The starting design is an 83-residue minibinder against an antibiotic biosynthesis monooxygenase from Geodermatophilaceae, whose sequence here may be a single domain.

Target: PTATPTATPTATPTATPTAAAEPVTVTAARVVRPERRGAFERWAEEILAVAAAFPGNLGATLLHPGEGSSEYHLVYRFADEASLAAWEASPQRRSALEQLRGMVDEERFVRVAGLDSFSPVRRSRARAGG

Starting design: GIDRTIFYGNSPRQLVQIILLVIRKKIEELRREPSARKRRRRIATIKHLMELARYRIGRPNEDLSDLERELERLEREFARAAQ

Computed backbone of the complex, before any changes:
Amino acid sequence: PTATPTATPTATPTATPTAAAEPVTVTAARVVRPERRGAFERWAEEILAVAAAFPGNLGATLLHPGEGSSEYHLVYRFADEASLAAWEASPQRRSALEQLRGMVDEERFVRVAGLDSFSPVRRSRARAGG
Amino acid sequence: GIDRTIFYGNSPRQLVQIILLVIRKKIEELRREPSARKRRRRIATIKHLMELARYRIGRPNEDLSDLERELERLEREFARAAQ
């Protein structure tokens, strides 16, 4: 008989997602005016908590600079590009960024797609998403 | 201090991976930096991040050692270019 294909699924559903489920990491490096470090650190704690509660966020981190540097790094992980884009466009993020005014001299954003491996990333736009 | 990292949702292993990622990106920025003054600032930032990574890892780590050697190579290249 034509084996009625007891449609044995020949493949275990892949648990490895395609690009749509691939995590994305963004780093925001900010050089903070020395006299605004305390205010910046309080702001950073707030935006990390806001980001962490945002749909699709997988993690949020502040890397504190050492002596001789004022460069802080905020690092966000999101479940996919769509979640990151929603965060970047969100009123919550915009509201938090309004409070940042006057604290930083330089900023730079870098995006890494994929898993937590070392991979080259294209430079993020510094002002896009904020 | 060195351990003032604030984080949500990341495991200790993921935190290490995050720090190493940031080091890698700062080295890429350094490689393309033409200003000697800015290079010195970038190198200081990278060395601090390496110290933080070393602290968090707490043992020899091949990825970190590779990054440290890469920075050393860049420093030598910059010194030769200044002659």

The binder's short strand pairs with the target's backbone at A60 and L62, resting I6 and Y8 against a target helix. Its first helix lies across the target's sheet, and its second reaches the target loop at H64 to G66. All structures and outcomes here are computed, and none comes from an experiment. Each design alters the parent sequence, meaning the best so far, which stays in place unless a replacement is stated. Changes always name binder residues.

In the first helix, L21 packs against target T25, V112 and F118. What does L21V do?

Prediction: Binding is weaker. Valine keeps target V112 and F118 and gains L115, but loses T25, perhaps because it is too short to span the patch.

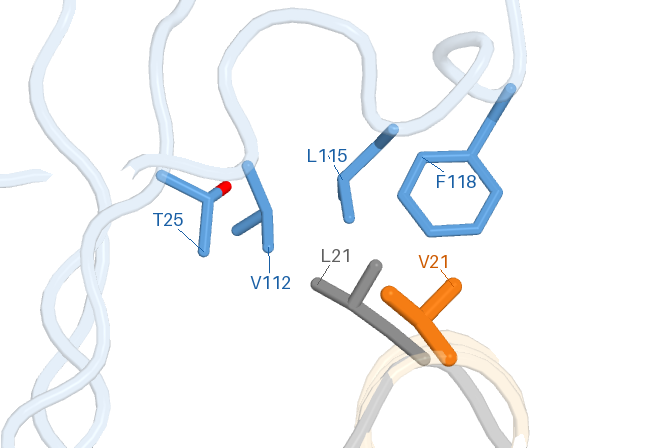
L21V near target T25, V112, L115 and F118, with the old side chain gray, the new one orange and target residues blue. In every panel, a dashed line is a polar contact in that particular model; some don't hold up in repeat predictions, and the text doesn't count them.

T45, in the second helix, grazes target S69, E71 and H73. How does T45Y fare?

Prediction: Binding is much weaker, and the binder cannot be placed with confidence. There may be no room for a ring here.

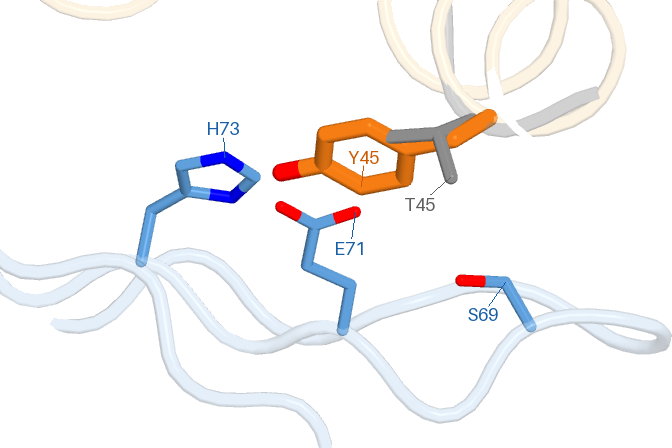
T45Y laid onto the parent's pose, beside target S69, E71 and H73.

Loop residue T5 brushes target T61 to L63, strand residue F7 rests on target T61, and K25 in the first helix meets target V110. What follows from T5S/F7L/K25A?

Prediction: Binding is stronger, and this becomes the parent sequence. Leucine keeps the contact with target T61, while serine and alanine touch the target only lightly. The contacts do not explain the gain, and no single change can be credited.

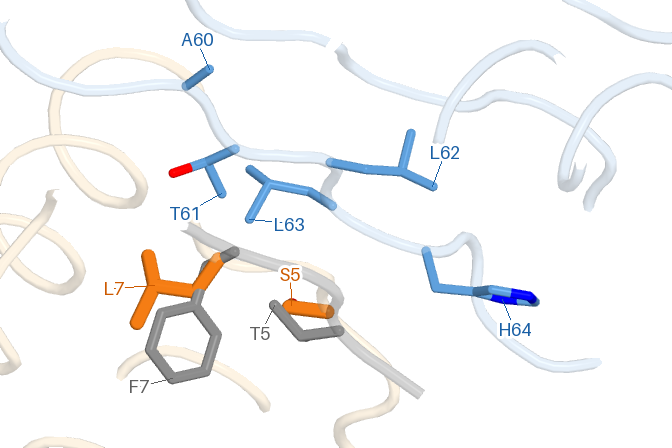
T5S and F7L beside target A60 to H64.

In this parent, L21 packs on target V112. What about L21Y?

Prediction: Binding weakens, although tyrosine also reaches target T25, L115 and F118 and hydrogen-bonds to T27. Since valine lost ground too, leucine's size and shape may fit best.

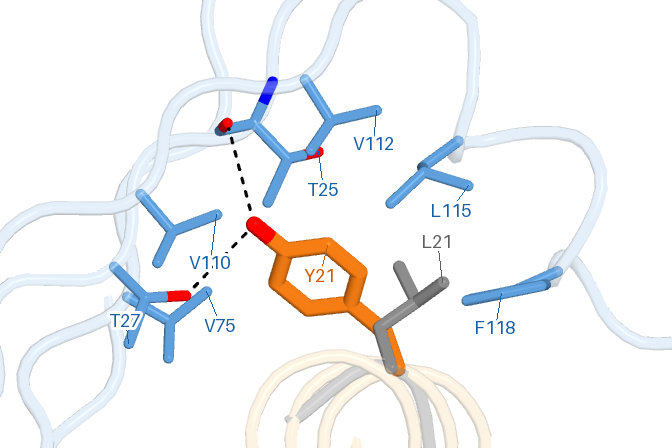
L21Y among target T25, T27, V112, L115 and F118.

R4 in the opening loop lies against target H64, S5 skims target L62 to H64, and strand residue I6 packs on target L48 and L62. What does R4L/S5A/I6V do?

Prediction: Weaker binding results. Valine preserves the packing and strand pairing, but L4 only grazes target H64, which may be part of the cost.

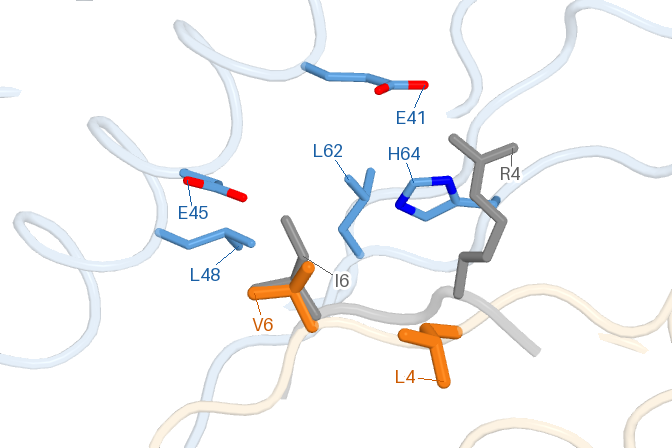
I6V and R4L near target L48, L62 and H64.

S5 touches the target lightly. In the first helix, R13 has no steady partner and I19 packs on target L63. How does S5D/R13L/I19M fare?

Prediction: Binding is far weaker. Aspartate hydrogen-bonds to target H64, but neither L13 nor M19 holds a contact. The binder shifts, losing L21's packing and R41's salt bridge to target E106, which probably outweighs the new bonding.

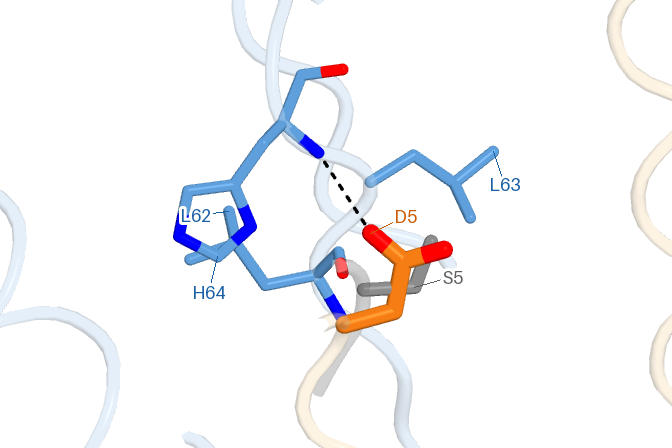
S5D beside target L62, L63 and H64.

Strand residue Y8 packs on target L48, A49, A52 and A60. What happens with Y8R?

Prediction: Binding is about the same. Arginine keeps the backbone bond to target A60 and covers the same helix residues, its long hydrocarbon stem apparently standing in for the ring.

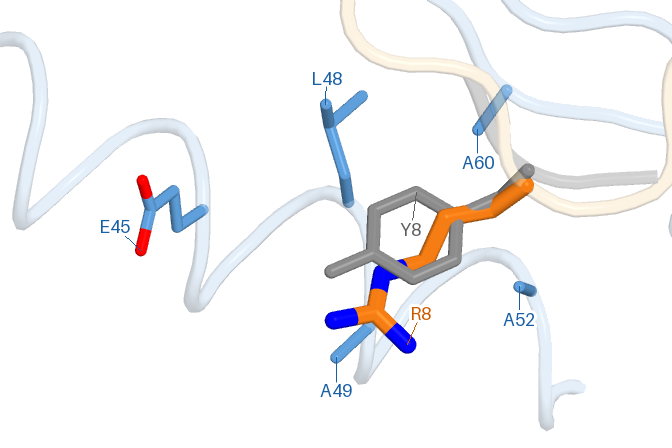
Y8R against target L48, A49, A52 and A60.

I6 packs on target L48 and L62, loop residue N10 hydrogen-bonds to target T61 and R77, and I18 in the first helix rests on target V75 and R77. What does I6Q/N10K/I18V do?

Prediction: Binding becomes much weaker. Glutamine keeps only the backbone pairing, lysine loses asparagine's hydrogen bonds, and valine retains only target V75. Any of these losses could contribute.

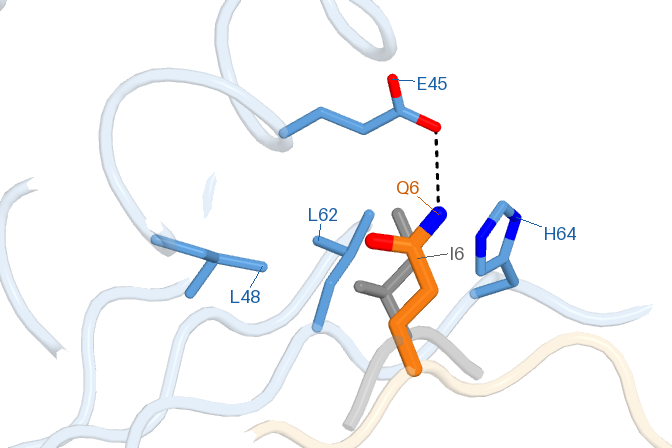
I6Q near target E45, L48 and L62.

What does I18M do alone, where isoleucine meets target V75 and R77?

Prediction: Binding is far weaker. Methionine touches the same residues, but N10 loses its hydrogen bonds to target T61 and R77. The longer side chain may disturb that neighboring polar site.

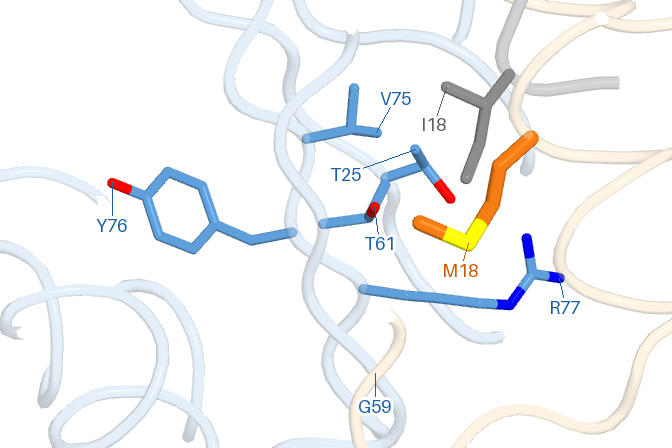
I18M near target T61, V75 and R77.

N10 also packs against target G59. How does N10L fare?

Prediction: Much weaker binding follows. Leucine packs along target G59 to T61 but cannot make asparagine's hydrogen bonds, and R41's salt bridge disappears too. The position seems to need polar groups as well as the right size.

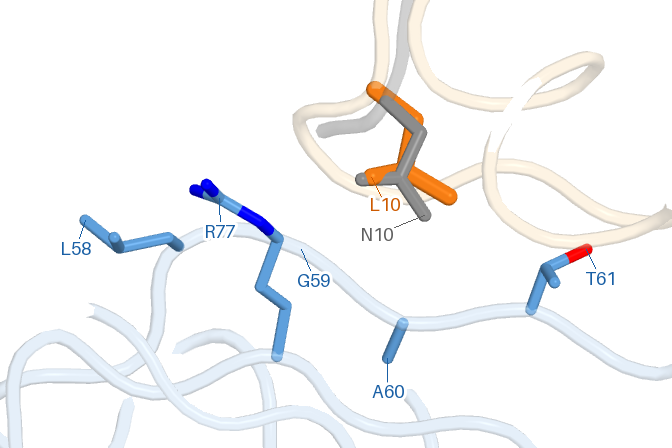
N10L beside target G59, A60, T61 and R77.

R41, in the second helix, forms a salt bridge with target E106. What does R41F do?

Prediction: Binding is weaker. Phenylalanine finds no lasting contact, so the lost charge pair is the likely cause.

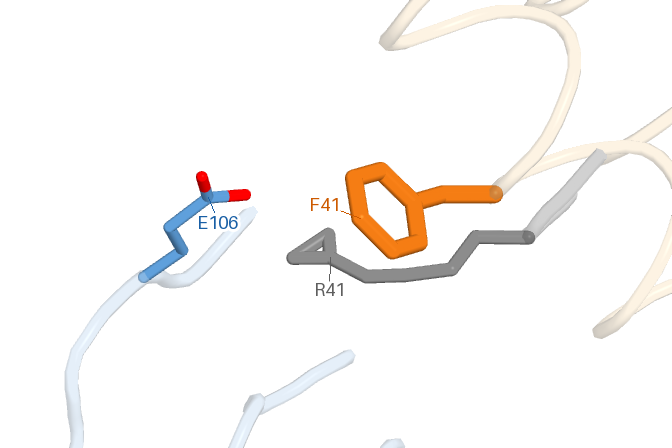
R41F near target E106.

R4 packs on target H64, Q17 in the first helix brushes target D116 and F118, and E62 in the third has no steady partner. What follows from R4V/Q17K/E62W?

Prediction: Binding is far weaker. Valine meets target L63, lysine meets L115 and tryptophan grazes F118, while the binder's opening loop forms new backbone bonds. These contacts leave the drop unexplained.

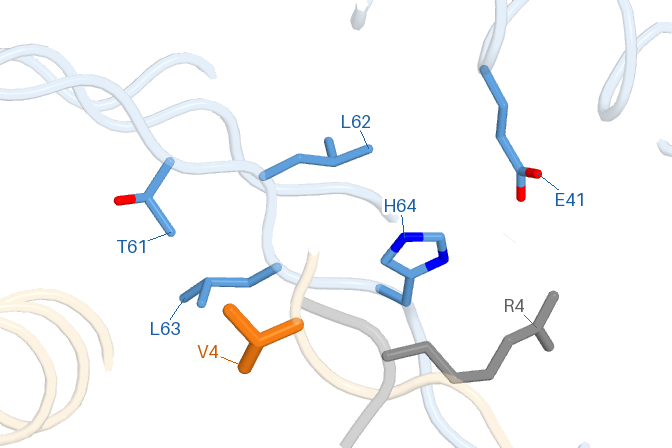
R4V beside target L62, L63 and H64.

E29, in the first helix, packs on target R108 but sits near the like-charged target E71. What about E29Q?

Prediction: Binding weakens. Glutamine barely reaches target R108, and binder R41 now lies close to that positive charge. Glutamate may do more good between the arginines than harm near target E71.

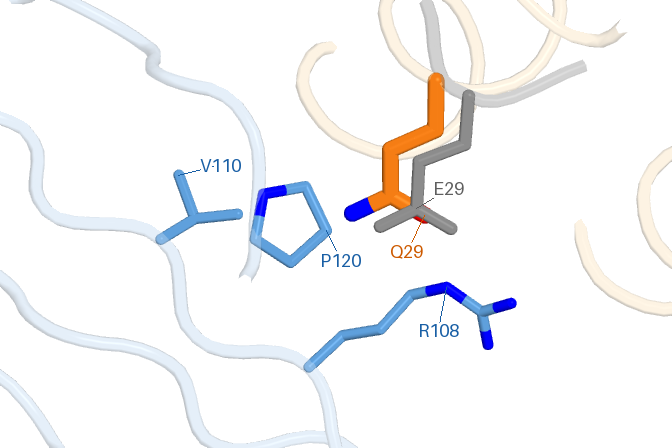
E29Q near target R108 and V110.

R24, in the first helix, lies against target F118. How does R24E fare?

Prediction: Binding is weaker, though glutamate still packs there. The contacts give no clear reason, but an aromatic face generally favors a positive neighbor over a negative one.

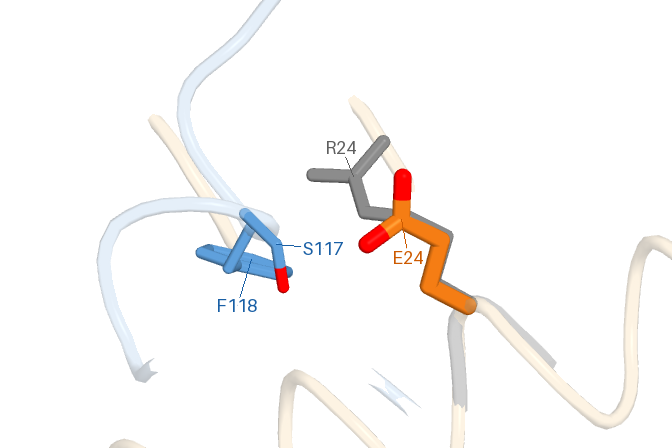
R24E beside target S117 and F118.

D63, in the third helix, just brushes target F118. What does D63E do?

Prediction: Binding is essentially unchanged. Glutamate keeps the charge and makes no steady contact, suggesting a peripheral position.

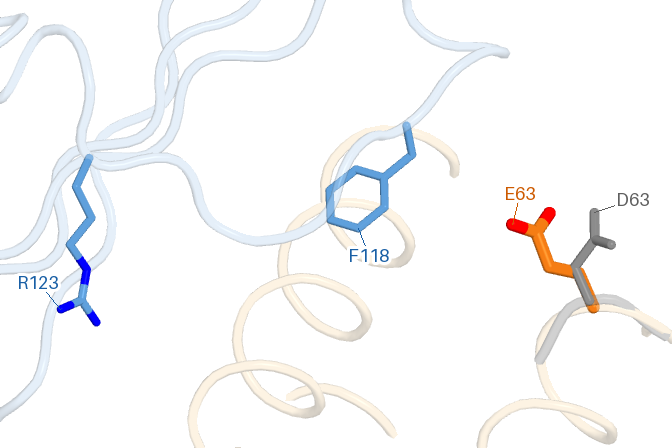
D63E near target F118 and R123.

I6 packs on target L48 and L62, I18 on target V75 and R77, and I19 on target L63. What happens with I6Y/I18M/I19H?

Prediction: Binding is weaker. The binder shifts, with tyrosine moving to target T61, methionine extending to target G59 through T61, and histidine scarcely touching target L63. Strand pairing and N10's hydrogen bonds are lost, which the added packing apparently cannot offset.

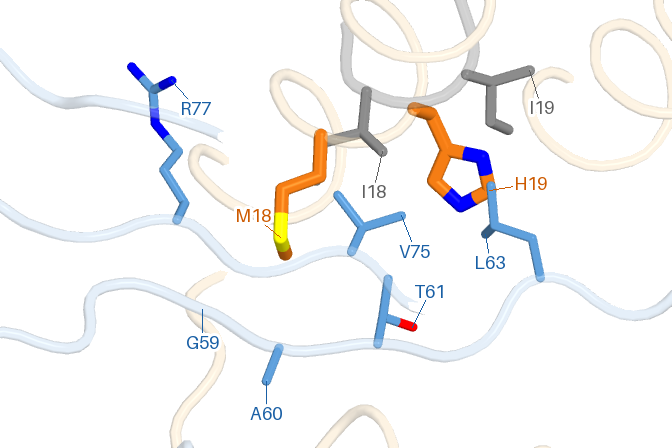
I18M and I19H near target T61, L63, V75 and R77.

R4 rests on target H64, and I6 on target L48 and L62. H48, in the second helix, hydrogen-bonds to the target backbone at H64 and G66. What does R4L/I6G/H48R do?

Prediction: Binding is much weaker, and the binder moves. Leucine meets target L63, glycine has no side chain to pack, and arginine loses histidine's bonds. Loosening both the strand and the second helix probably contributes.

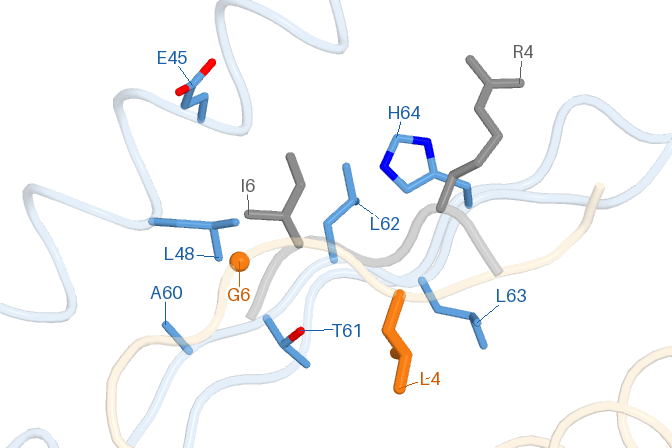
I6G and R4L near target L48, L62, L63 and H64.

Strand residue L7 packs on target T61. How does L7D fare?

Prediction: Binding is stronger, and this becomes the parent sequence. Aspartate hydrogen-bonds to target T61, while binder S5 gains a bond to the backbone of target H64. The threonine's hydroxyl seems better served by a polar partner.

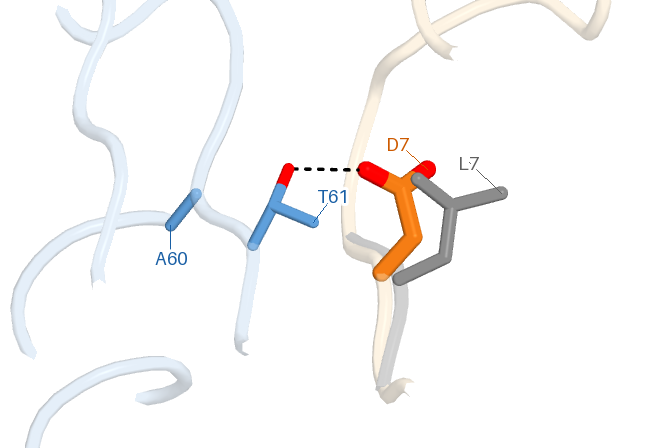
L7D beside target A60 and T61.

L21 now packs on target T25, V112 and L115, its neighbor V22 on target L63 and H73, and H48 bonds to the target loop. What follows from L21M/V22T/H48Y?

Prediction: Binding is far weaker. Methionine and threonine keep similar packing, but tyrosine loses the backbone hydrogen bonds and binder L49 leaves target L63. The lost bonds are a plausible cause, though no change is isolated.

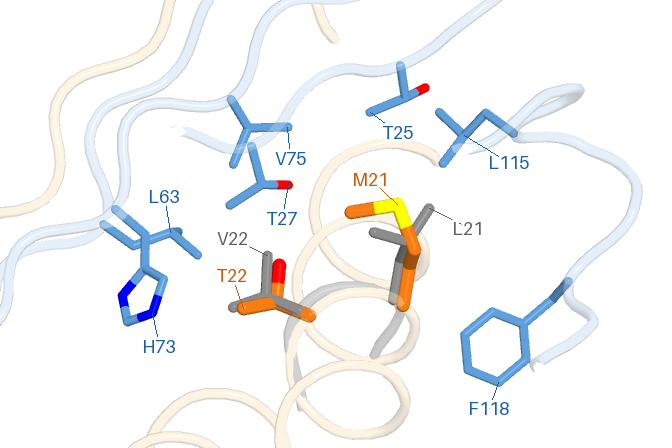
L21M and V22T near target T25, L63, H73 and F118.

The best design overall carries T5S/F7D/K25A relative to the start. Its predicted binding is far stronger than the starting design's, and its interface is modelled with confidence.

Final design: GIDRSIDYGNSPRQLVQIILLVIRAKIEELRREPSARKRRRRIATIKHLMELARYRIGRPNEDLSDLERELERLEREFARAAQ

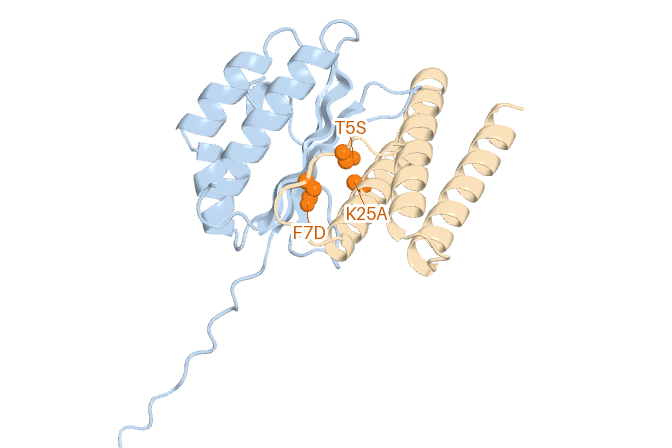
The final complex, with the target pale blue, the binder pale orange and side chains that differ from the start as orange spheres.

The predictions favor a binder strand paired with target A60 and L62, with a branched hydrophobic residue at binder position 6 and tyrosine or arginine at 8. Target T61 and R77 favor hydrogen-bonding partners, supplied by D7 and N10. Along the first helix, I18 and L21 suit the hydrophobic patches at target V75 and V112, with I19 and V22 covering target L63. Around this core, the predictions favor R24 against target F118, E29 near target R108 and R41 opposite target E106. H48 appears useful against the target's loop backbone, though it was only changed alongside other residues.

The predictions argue against a bulky ring at binder position 45, methionine at 18, a hydrophobic residue at 10, and a smaller or larger side chain at 21. Extra packing appears to be a poor trade when it costs the hydrogen bonds to target T61 and R77.